User: How does a nanobody grip a site where acidic and basic side chains lie among small greasy patches? The target is the 10 kDa chaperonin from the Terrabacteria group.

Target: MIKPINDYVLLEEVMQETTTKSGIIVNTEEEPEDNIGLVVAVSDSVKNIKVNDKVIFESYHTKKVKHDGKEYLMISEKDILGIIE

Starting nanobody: QVQLQESGGGLVQAGGSLRVSCAASGRTLSNYVMAWFRQAPGKEREFLAAMSSEGRTRYGDSVRGRFTISRDYAKNSVDLQLDGLRPEDTAVYYCAAQKARYITTHSELYDYWGQGTQVTVSS

Structure prediction before any mutation:
């Protein structure tokens, strides 16, 4: 897994889920929720955001990164707008 | 401390079905995400499915529509129904748990792991 530096945060996309009453997943294409990400790693210098926080971020400044077949979003802490509680 | 034990693996022919189960002991995992991963020889561990403490589910792309996760909070267990099996589904299937609100697909973030159960799909 990538270790972020320089106040960067590593995010995983949050996917929209569609579940029937019976719990059966309908066969639809998953779509990311806009501007919402799940924190999977933080640089040592990031103090206000932790792993497994769900955050709202400024999408214009994100960098999509693929490493070892896994897709990530990288963004500076300053471009994270809030933590969903 | 948490102990996870998988069961239900075995040999099945292509197109067949199998149900793998994971029993947790040591503490109640009601606040945990419970997930299934698999690993074939020479490959990295792959996310298959998970269910959050609140019942939300997530499936990996390669198995969506074929595998179904279910969870029994009272029995402290999670099952994965494997349908439409193919030879490329051959792997060791692992149960994992993370004390977290949201489901992650990254195996490095899961705290507890079972020993795994072998699923072998013949052509």
């Amino acid at each position: 897994m990538i270790k972020p530096i320089n106040d960067y945060v590593l995010l995983e996309e949050v996917m929209q889920e569609t579940t029937t009453k019976s719990g059966i997943i309908v066969n639809t294409e998953e779509e990311p929720e806009d501007n919402i990400g799940l924190v999977v790693a933080v640089s040592d210098s990031v103090k206000n955001i932790k792993v497994n926080d769900k955050v709202i971020f400024e999408s214009y400044h994100t960098k999509k990164v693929k490493h070892d077949g896994k897709e990530y979003l990288m963004i500076s802490e300053k471009d994270i707008l809030g933590i969903i509680e | 401390q948490v102990q996870l034990q998988e069961s239900g693996g075995g040999l099945v022919q292509a197109g067949g079905s199998l149900r793998v189960s994971c029993a947790a002991s040591g503490r109640t995992l009601s606040n945990y995400v419970m997930a299934w991963f698999r690993q074939a020889p020479g490959k990295e561990r792959e996310f298959l499915a998970a269910m959050s403490s609140e019942g939300r589910t997530r499936y990996g792309d390669s198995v969506r529509g074929r595998f179904t996760i279910s969870r029994d909070y009272a029995k402290n267990s999670v099952d994965l129904q494997l349908d439409g099996l193919r030879p490329e589904d051959t792997a060791v299937y692992y149960c994992a748990a993370q004390k977290a609100r949201y489901i992650t697909t990254h195996s490095e973030l899961y705290d507890y792991w079972g020993q795994g159960t072998q699923v072998t799909v013949s052509s």

Reply: It has to cover those patches while finding partners for the polar groups it buries. All structures and outcomes here are computed, so real binding may differ. Numbering runs sequentially along each chain, with no antibody scheme. Replacements are in the binder, and each mutant is compared with the reference, the best design so far.

User: Evaluate R56→S in CDR2, where the arginine has no steady contact with the target.

Reply: It is predicted to outperform the starting design and becomes the reference. Serine makes no steady contact either. Binder framework residue E44 no longer sits near the target's like-charged D68, which may help, but the link is unclear.

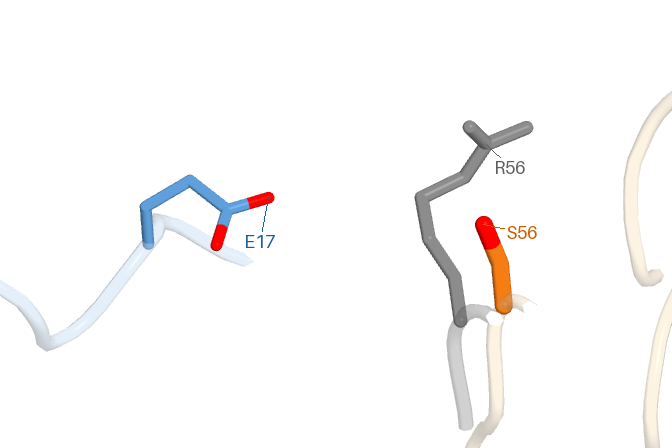
R56→S near target E17, with the old side chain gray, the new one orange and target residues blue. Only one of the repeated predictions is pictured each time, with dashes for its possible hydrogen bonds; the discussion ignores those that don't recur across predictions.

User: What would you expect from N31→D with T104→S? N31 in CDR1 has no steady contact, while T104 in CDR3 hydrogen-bonds to target E12.

Reply: Expect roughly unchanged binding, so the reference stays. D31 remains off the interface, and serine keeps the hydroxyl and its bond to E12.

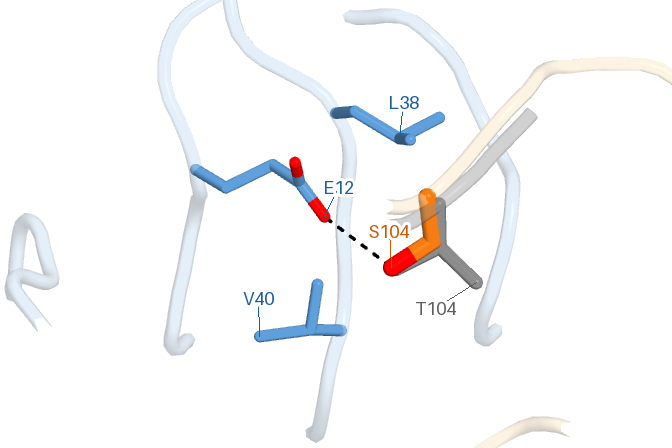
T104→S with target E12, L38 and V40.

User: Is binding preserved, improved or reduced by E108→R? This CDR3 glutamate rests against target M1 and forms a salt bridge with target K70.

Reply: Greatly reduced, in the prediction, with no reliable bound arrangement. Reversing the charge plausibly turns attraction to K70 into repulsion.

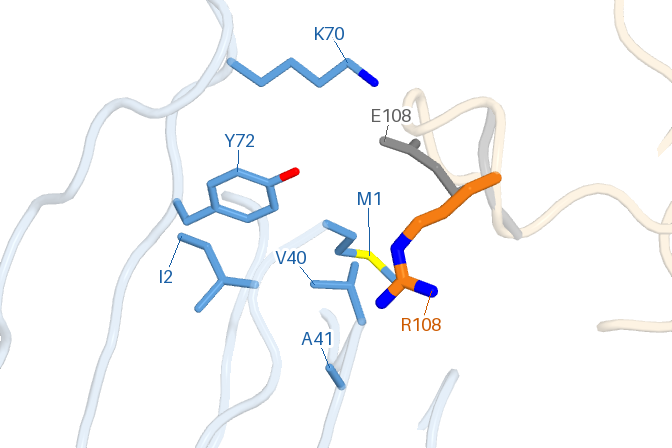
E108→R, drawn on the reference's pose, with target M1, K70 and Y72.

User: How does A100→T compare? This CDR3 alanine lies against target N52.

Reply: It probably underperforms the reference by a wide margin, and the model cannot place it with confidence. A branched side chain may crowd N52 or bend the loop where a methyl group fits.

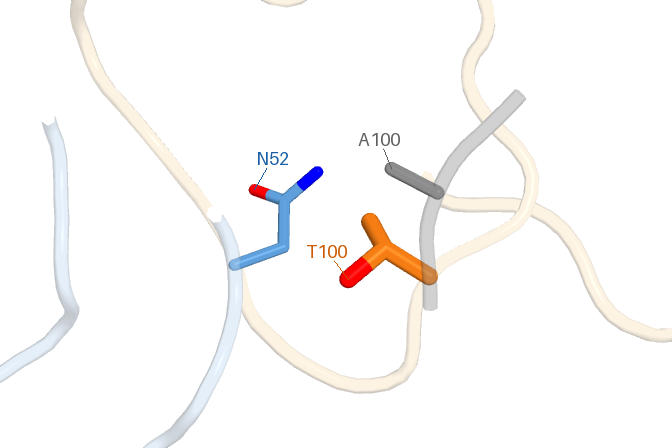
A100→T beside target N52.

User: What about T104→S alone, at the hydrogen bond to target E12?

Reply: Expect much weaker binding, with no dependable pose. Serine can make that bond, and it is tolerated alongside N31→D, so the contacts do not explain this. Its effect seems to depend on the rest of the sequence.

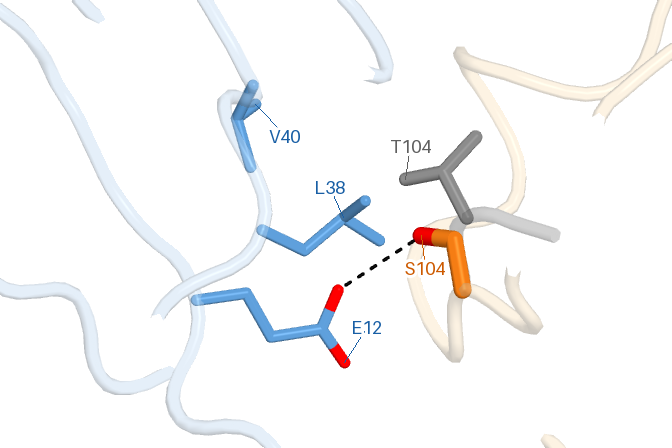
T104→S among target E12, L38 and V40.

User: What happens to binding with R101→L? This CDR3 arginine has a backbone hydrogen bond with target N52.

Reply: It is predicted to fall sharply, and the docking becomes uncertain. A backbone bond should not need arginine, so the side chain may shape the loop or supply useful charge against an acidic target.

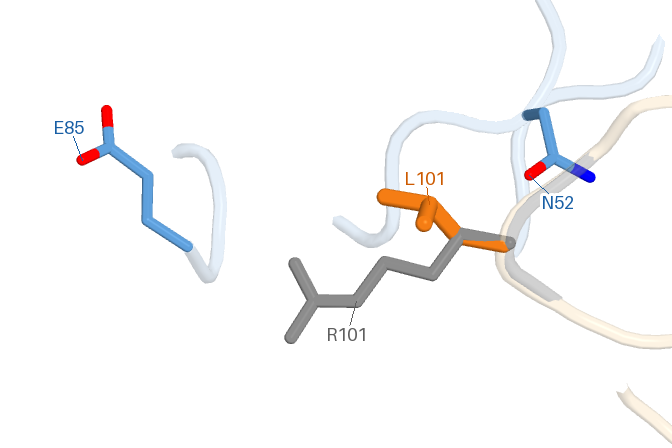
R101→L, drawn on the reference's pose, with target N52 and E85.

User: Evaluate T105→Y with E108→Q. In CDR3, T105 hydrogen-bonds to target E12 through backbone and side chain, while E108 touches target M1 and pairs with K70.

Reply: The mutant probably falls far below the reference, and no convincing complex emerges. Tyrosine may be too large for the threonine's place, and glutamine removes the charge facing K70. Either could be responsible.

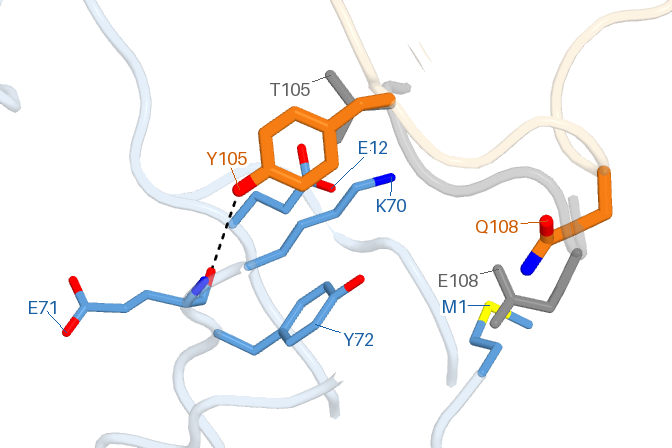
T105→Y and E108→Q with target M1, E12 and K70.

User: What would you expect from T104→S with H106→V? T104 bonds to target E12, and H106, also in CDR3, leans on target E12, K70 and Y72.

Reply: Expect stronger binding, probably. Both replacements are carried into the new reference. S104 keeps the E12 bond, V106 nestles against target V40 and K70, and binder T105 gains a hydrogen bond to K70. This comes despite binder E108 losing its salt bridge and E44 returning near target D68. Since T104→S alone fares badly, valine makes the difference when serine is present, perhaps by fitting V40 and the hydrocarbon stem of K70.

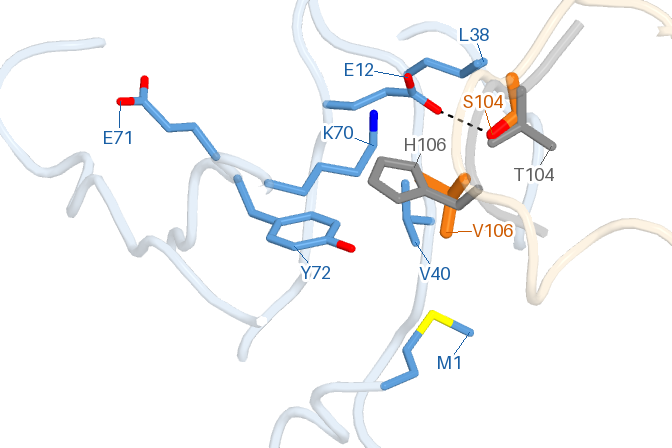
H106→V and T104→S with target E12, V40, K70 and Y72.

User: Does binding hold, rise or fall with R58→Y and Y102→H? R58 in CDR2 forms salt bridges with target E12 and E30 and bonds to the E13 backbone. Y102 in CDR3 covers target L38, N52 and K54, with a backbone bond to N52.

Reply: It is predicted to fall steeply, leaving no trustworthy pose. Tyrosine cannot replace the salt bridges, and histidine offers a smaller, more polar ring. Their separate effects are unknown.

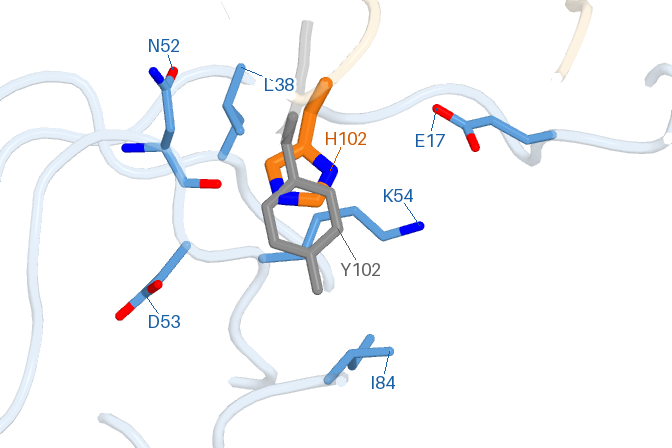
Y102→H with target L38, N52 and K54.

User: How does V106→N measure up? The valine sits against target V40 and K70.

Reply: It probably does far worse than the reference, and its placement is unresolved. Asparagine is similar in size but polar, so burying its amide against V40 likely costs hydration with little in return.

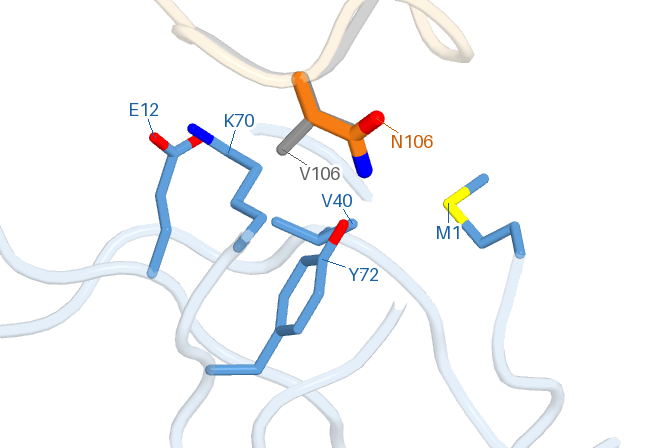
V106→N, drawn on the reference's pose, with target V40 and K70.

User: What would Y59→N do? This CDR2 tyrosine only grazes target E30.

Reply: Expect about the same binding, and no change of reference. Asparagine also just brushes E30, while binder R64 loses its salt bridge to that residue. Neither the ring nor that bridge appears essential.

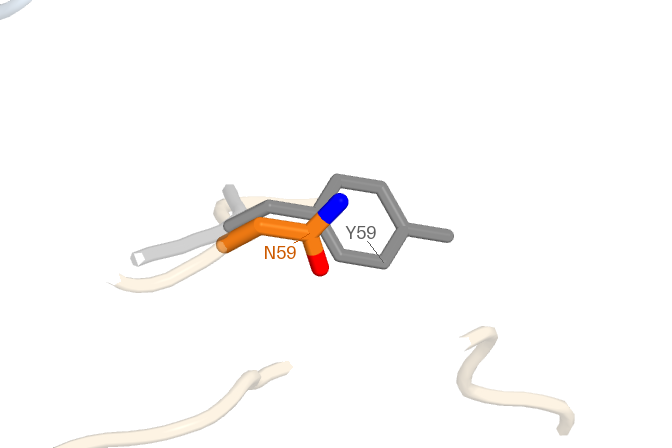
Y59→N, with no target residue close enough to draw.

User: Is binding preserved, improved or reduced by R101→S, at the backbone bond to target N52?

Reply: Strongly reduced, according to the model, which finds no settled complex. A small polar residue does no better than greasy leucine, suggesting that arginine's length or charge matters, although no steady side-chain contact shows why.

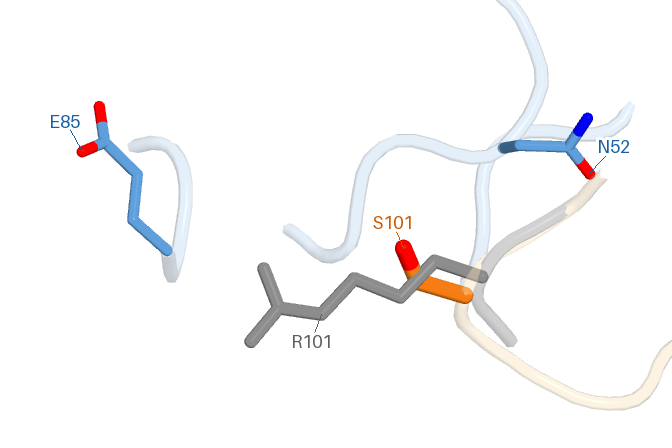
R101→S near target N52 and E85.

User: Evaluate Y102→T. The tyrosine spans target L38, N52 and K54 and bonds to N52 through the backbone.

Reply: It probably trails the reference badly, with no credible docking. Threonine keeps a hydroxyl but likely cannot cover the leucine and the lysine's stem as a broad ring does.

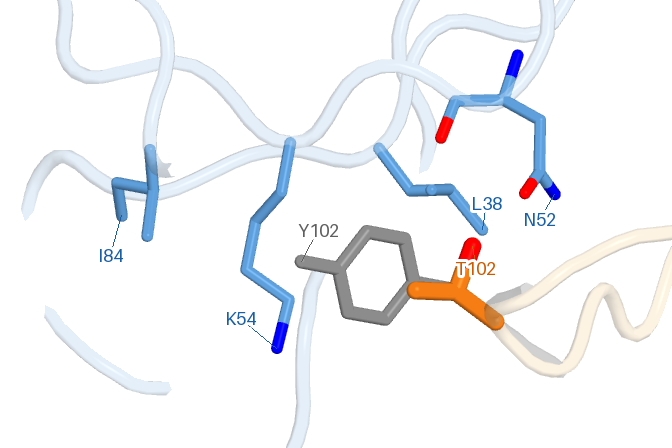
Y102→T, drawn on the reference's pose, with target L38, N52 and K54.

User: What would you expect from E54→R with T105→S? Binder E54 in CDR2 has no steady contact. T105 bonds to target E12 and K70 through both backbone and side chain.

Reply: Expect weaker binding, likely. R54 finds no lasting partner. S105 keeps the other bonds but loses the backbone bond to K70, and binder A100 slips off target N52. Threonine's methyl may steady the loop, though the charge reversal could also contribute.

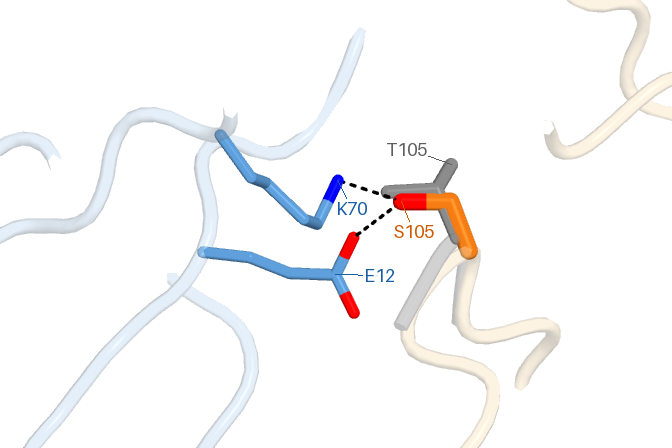
T105→S with target E12 and K70.

User: How does binding respond to S104→V? The serine hydrogen-bonds to target E12.

Reply: It is predicted to weaken. Valine touches target L38 and V40, while binder T105 gains packing against E12 and V106 against M1. The extra contact apparently does not repay the lost hydrogen bond to the carboxylate.

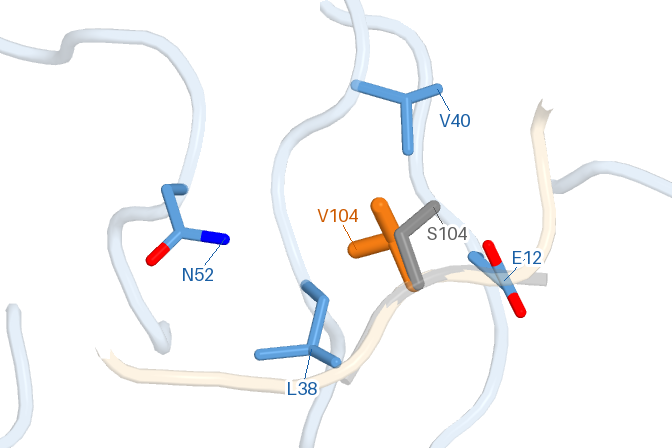
S104→V with target E12, L38 and V40.

User: Compare A100→P plus V106→N with the reference. A100 touches target N52, and V106 touches target V40 and K70.

Reply: It probably underperforms by a long way, and no binding mode is well supported. V106→N alone already does this, so the mutant says little about proline, which might constrain the loop.

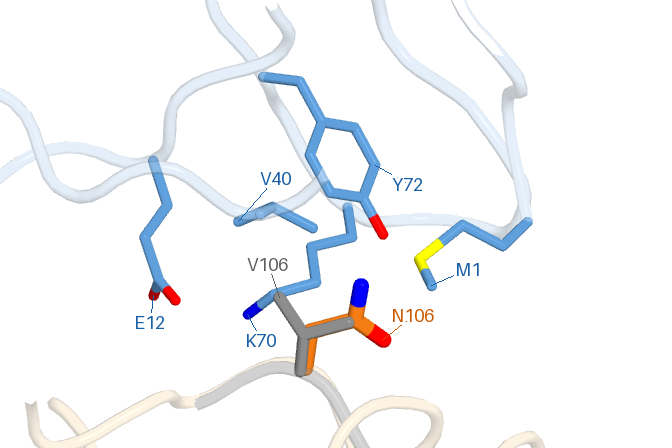
V106→N, drawn on the reference's pose, with target M1, V40 and K70.

User: What should follow from Y102→Q with V106→W? Y102 lies across target L38, N52 and K54, and V106 against target V40 and K70.

Reply: Expect much weaker binding, without a reliable pose. Glutamine gives up the aromatic surface, and tryptophan may overfill the valine's space, but the mutant does not separate the two.

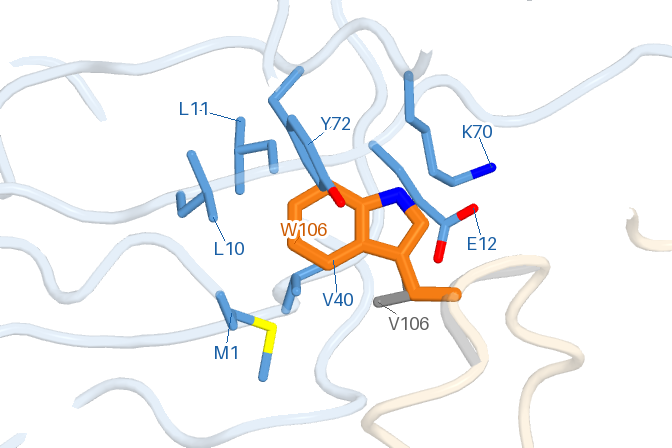
V106→W, drawn on the reference's pose, with target V40, K70 and Y72.

User: Is binding preserved, improved or reduced by T57→R? This CDR2 threonine makes only glancing contact with target E17.

Reply: Preserved, in the prediction, and the reference stands. Arginine forms no steady contact despite the nearby glutamate, perhaps because both stay surrounded by water.

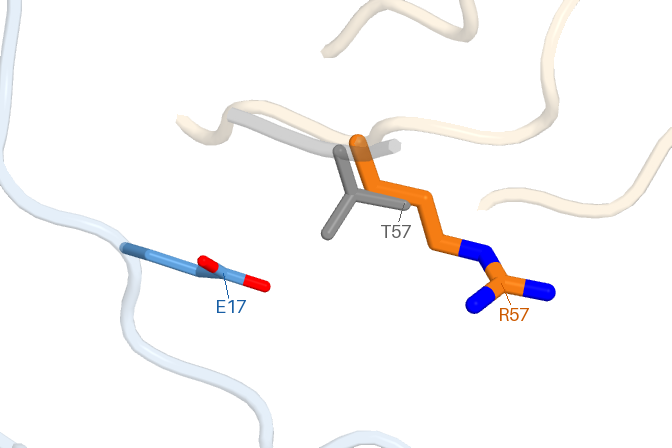
T57→R near target E17.

User: Evaluate V106→H with D111→E. V106 contacts target V40 and K70, while D111 in CDR3 has no steady partner.

Reply: It probably does far worse than the reference, and the model cannot dock it convincingly. This restores histidine alongside S104, a pairing that also fares badly in the lone T104→S mutant, though not with N31→D. Losing valine is the likelier cause, but D111→E may contribute.

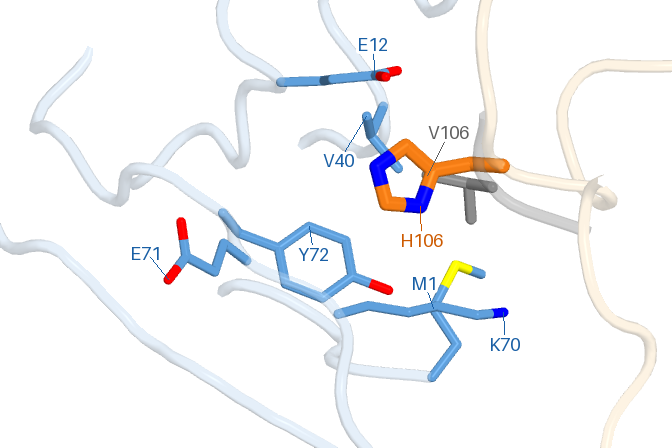
V106→H with target E12, V40, K70 and Y72.

User: Which design is best overall?

Reply: The one carrying R56→S, T104→S and H106→V. It is predicted to bind far better than the start, with moderate confidence in its interface.

Final nanobody: QVQLQESGGGLVQAGGSLRVSCAASGRTLSNYVMAWFRQAPGKEREFLAAMSSEGSTRYGDSVRGRFTISRDYAKNSVDLQLDGLRPEDTAVYYCAAQKARYISTVSELYDYWGQGTQVTVSS

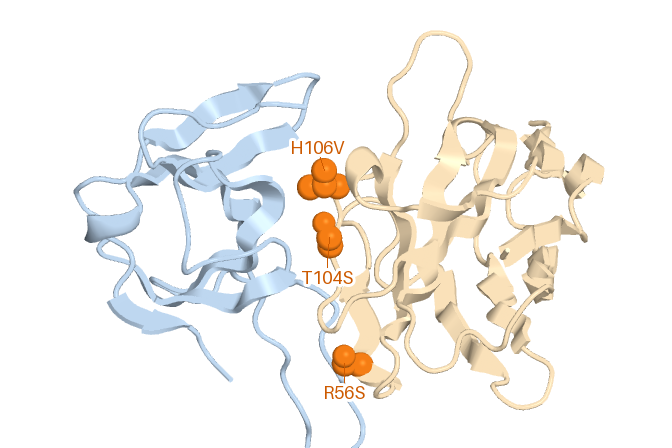
The final complex, with the target pale blue, the binder pale orange and the changed side chains as orange spheres.

User: What does this target want from a binder?

Reply: The predictions favor a closely fitted CDR3. They prefer small A100 against target N52, arginine at 101, and the Y102 ring over target L38 and K54. Binder positions 104 and 105 suit small hydroxyl side chains that bond to target E12, with T105 also engaging K70. Alongside S104, position 106 favors compact, nonpolar valine against target V40 and K70.

The modelled interface also has binder E108 on target M1, L109 over target M1, V40 and V51, and R58 pairing with target E12 and E30, though 109 is never varied and 58 never alone. Elsewhere in CDR2, serine is preferred to arginine at 56, while 57 and 59 tolerate the replacements tried.

The predictions argue against more bulk at 100, leucine or serine at 101, losing the ring at 102, trading the hydroxyl at 104 for hydrophobic contact, a polar amide at 106, and positive charge at 108.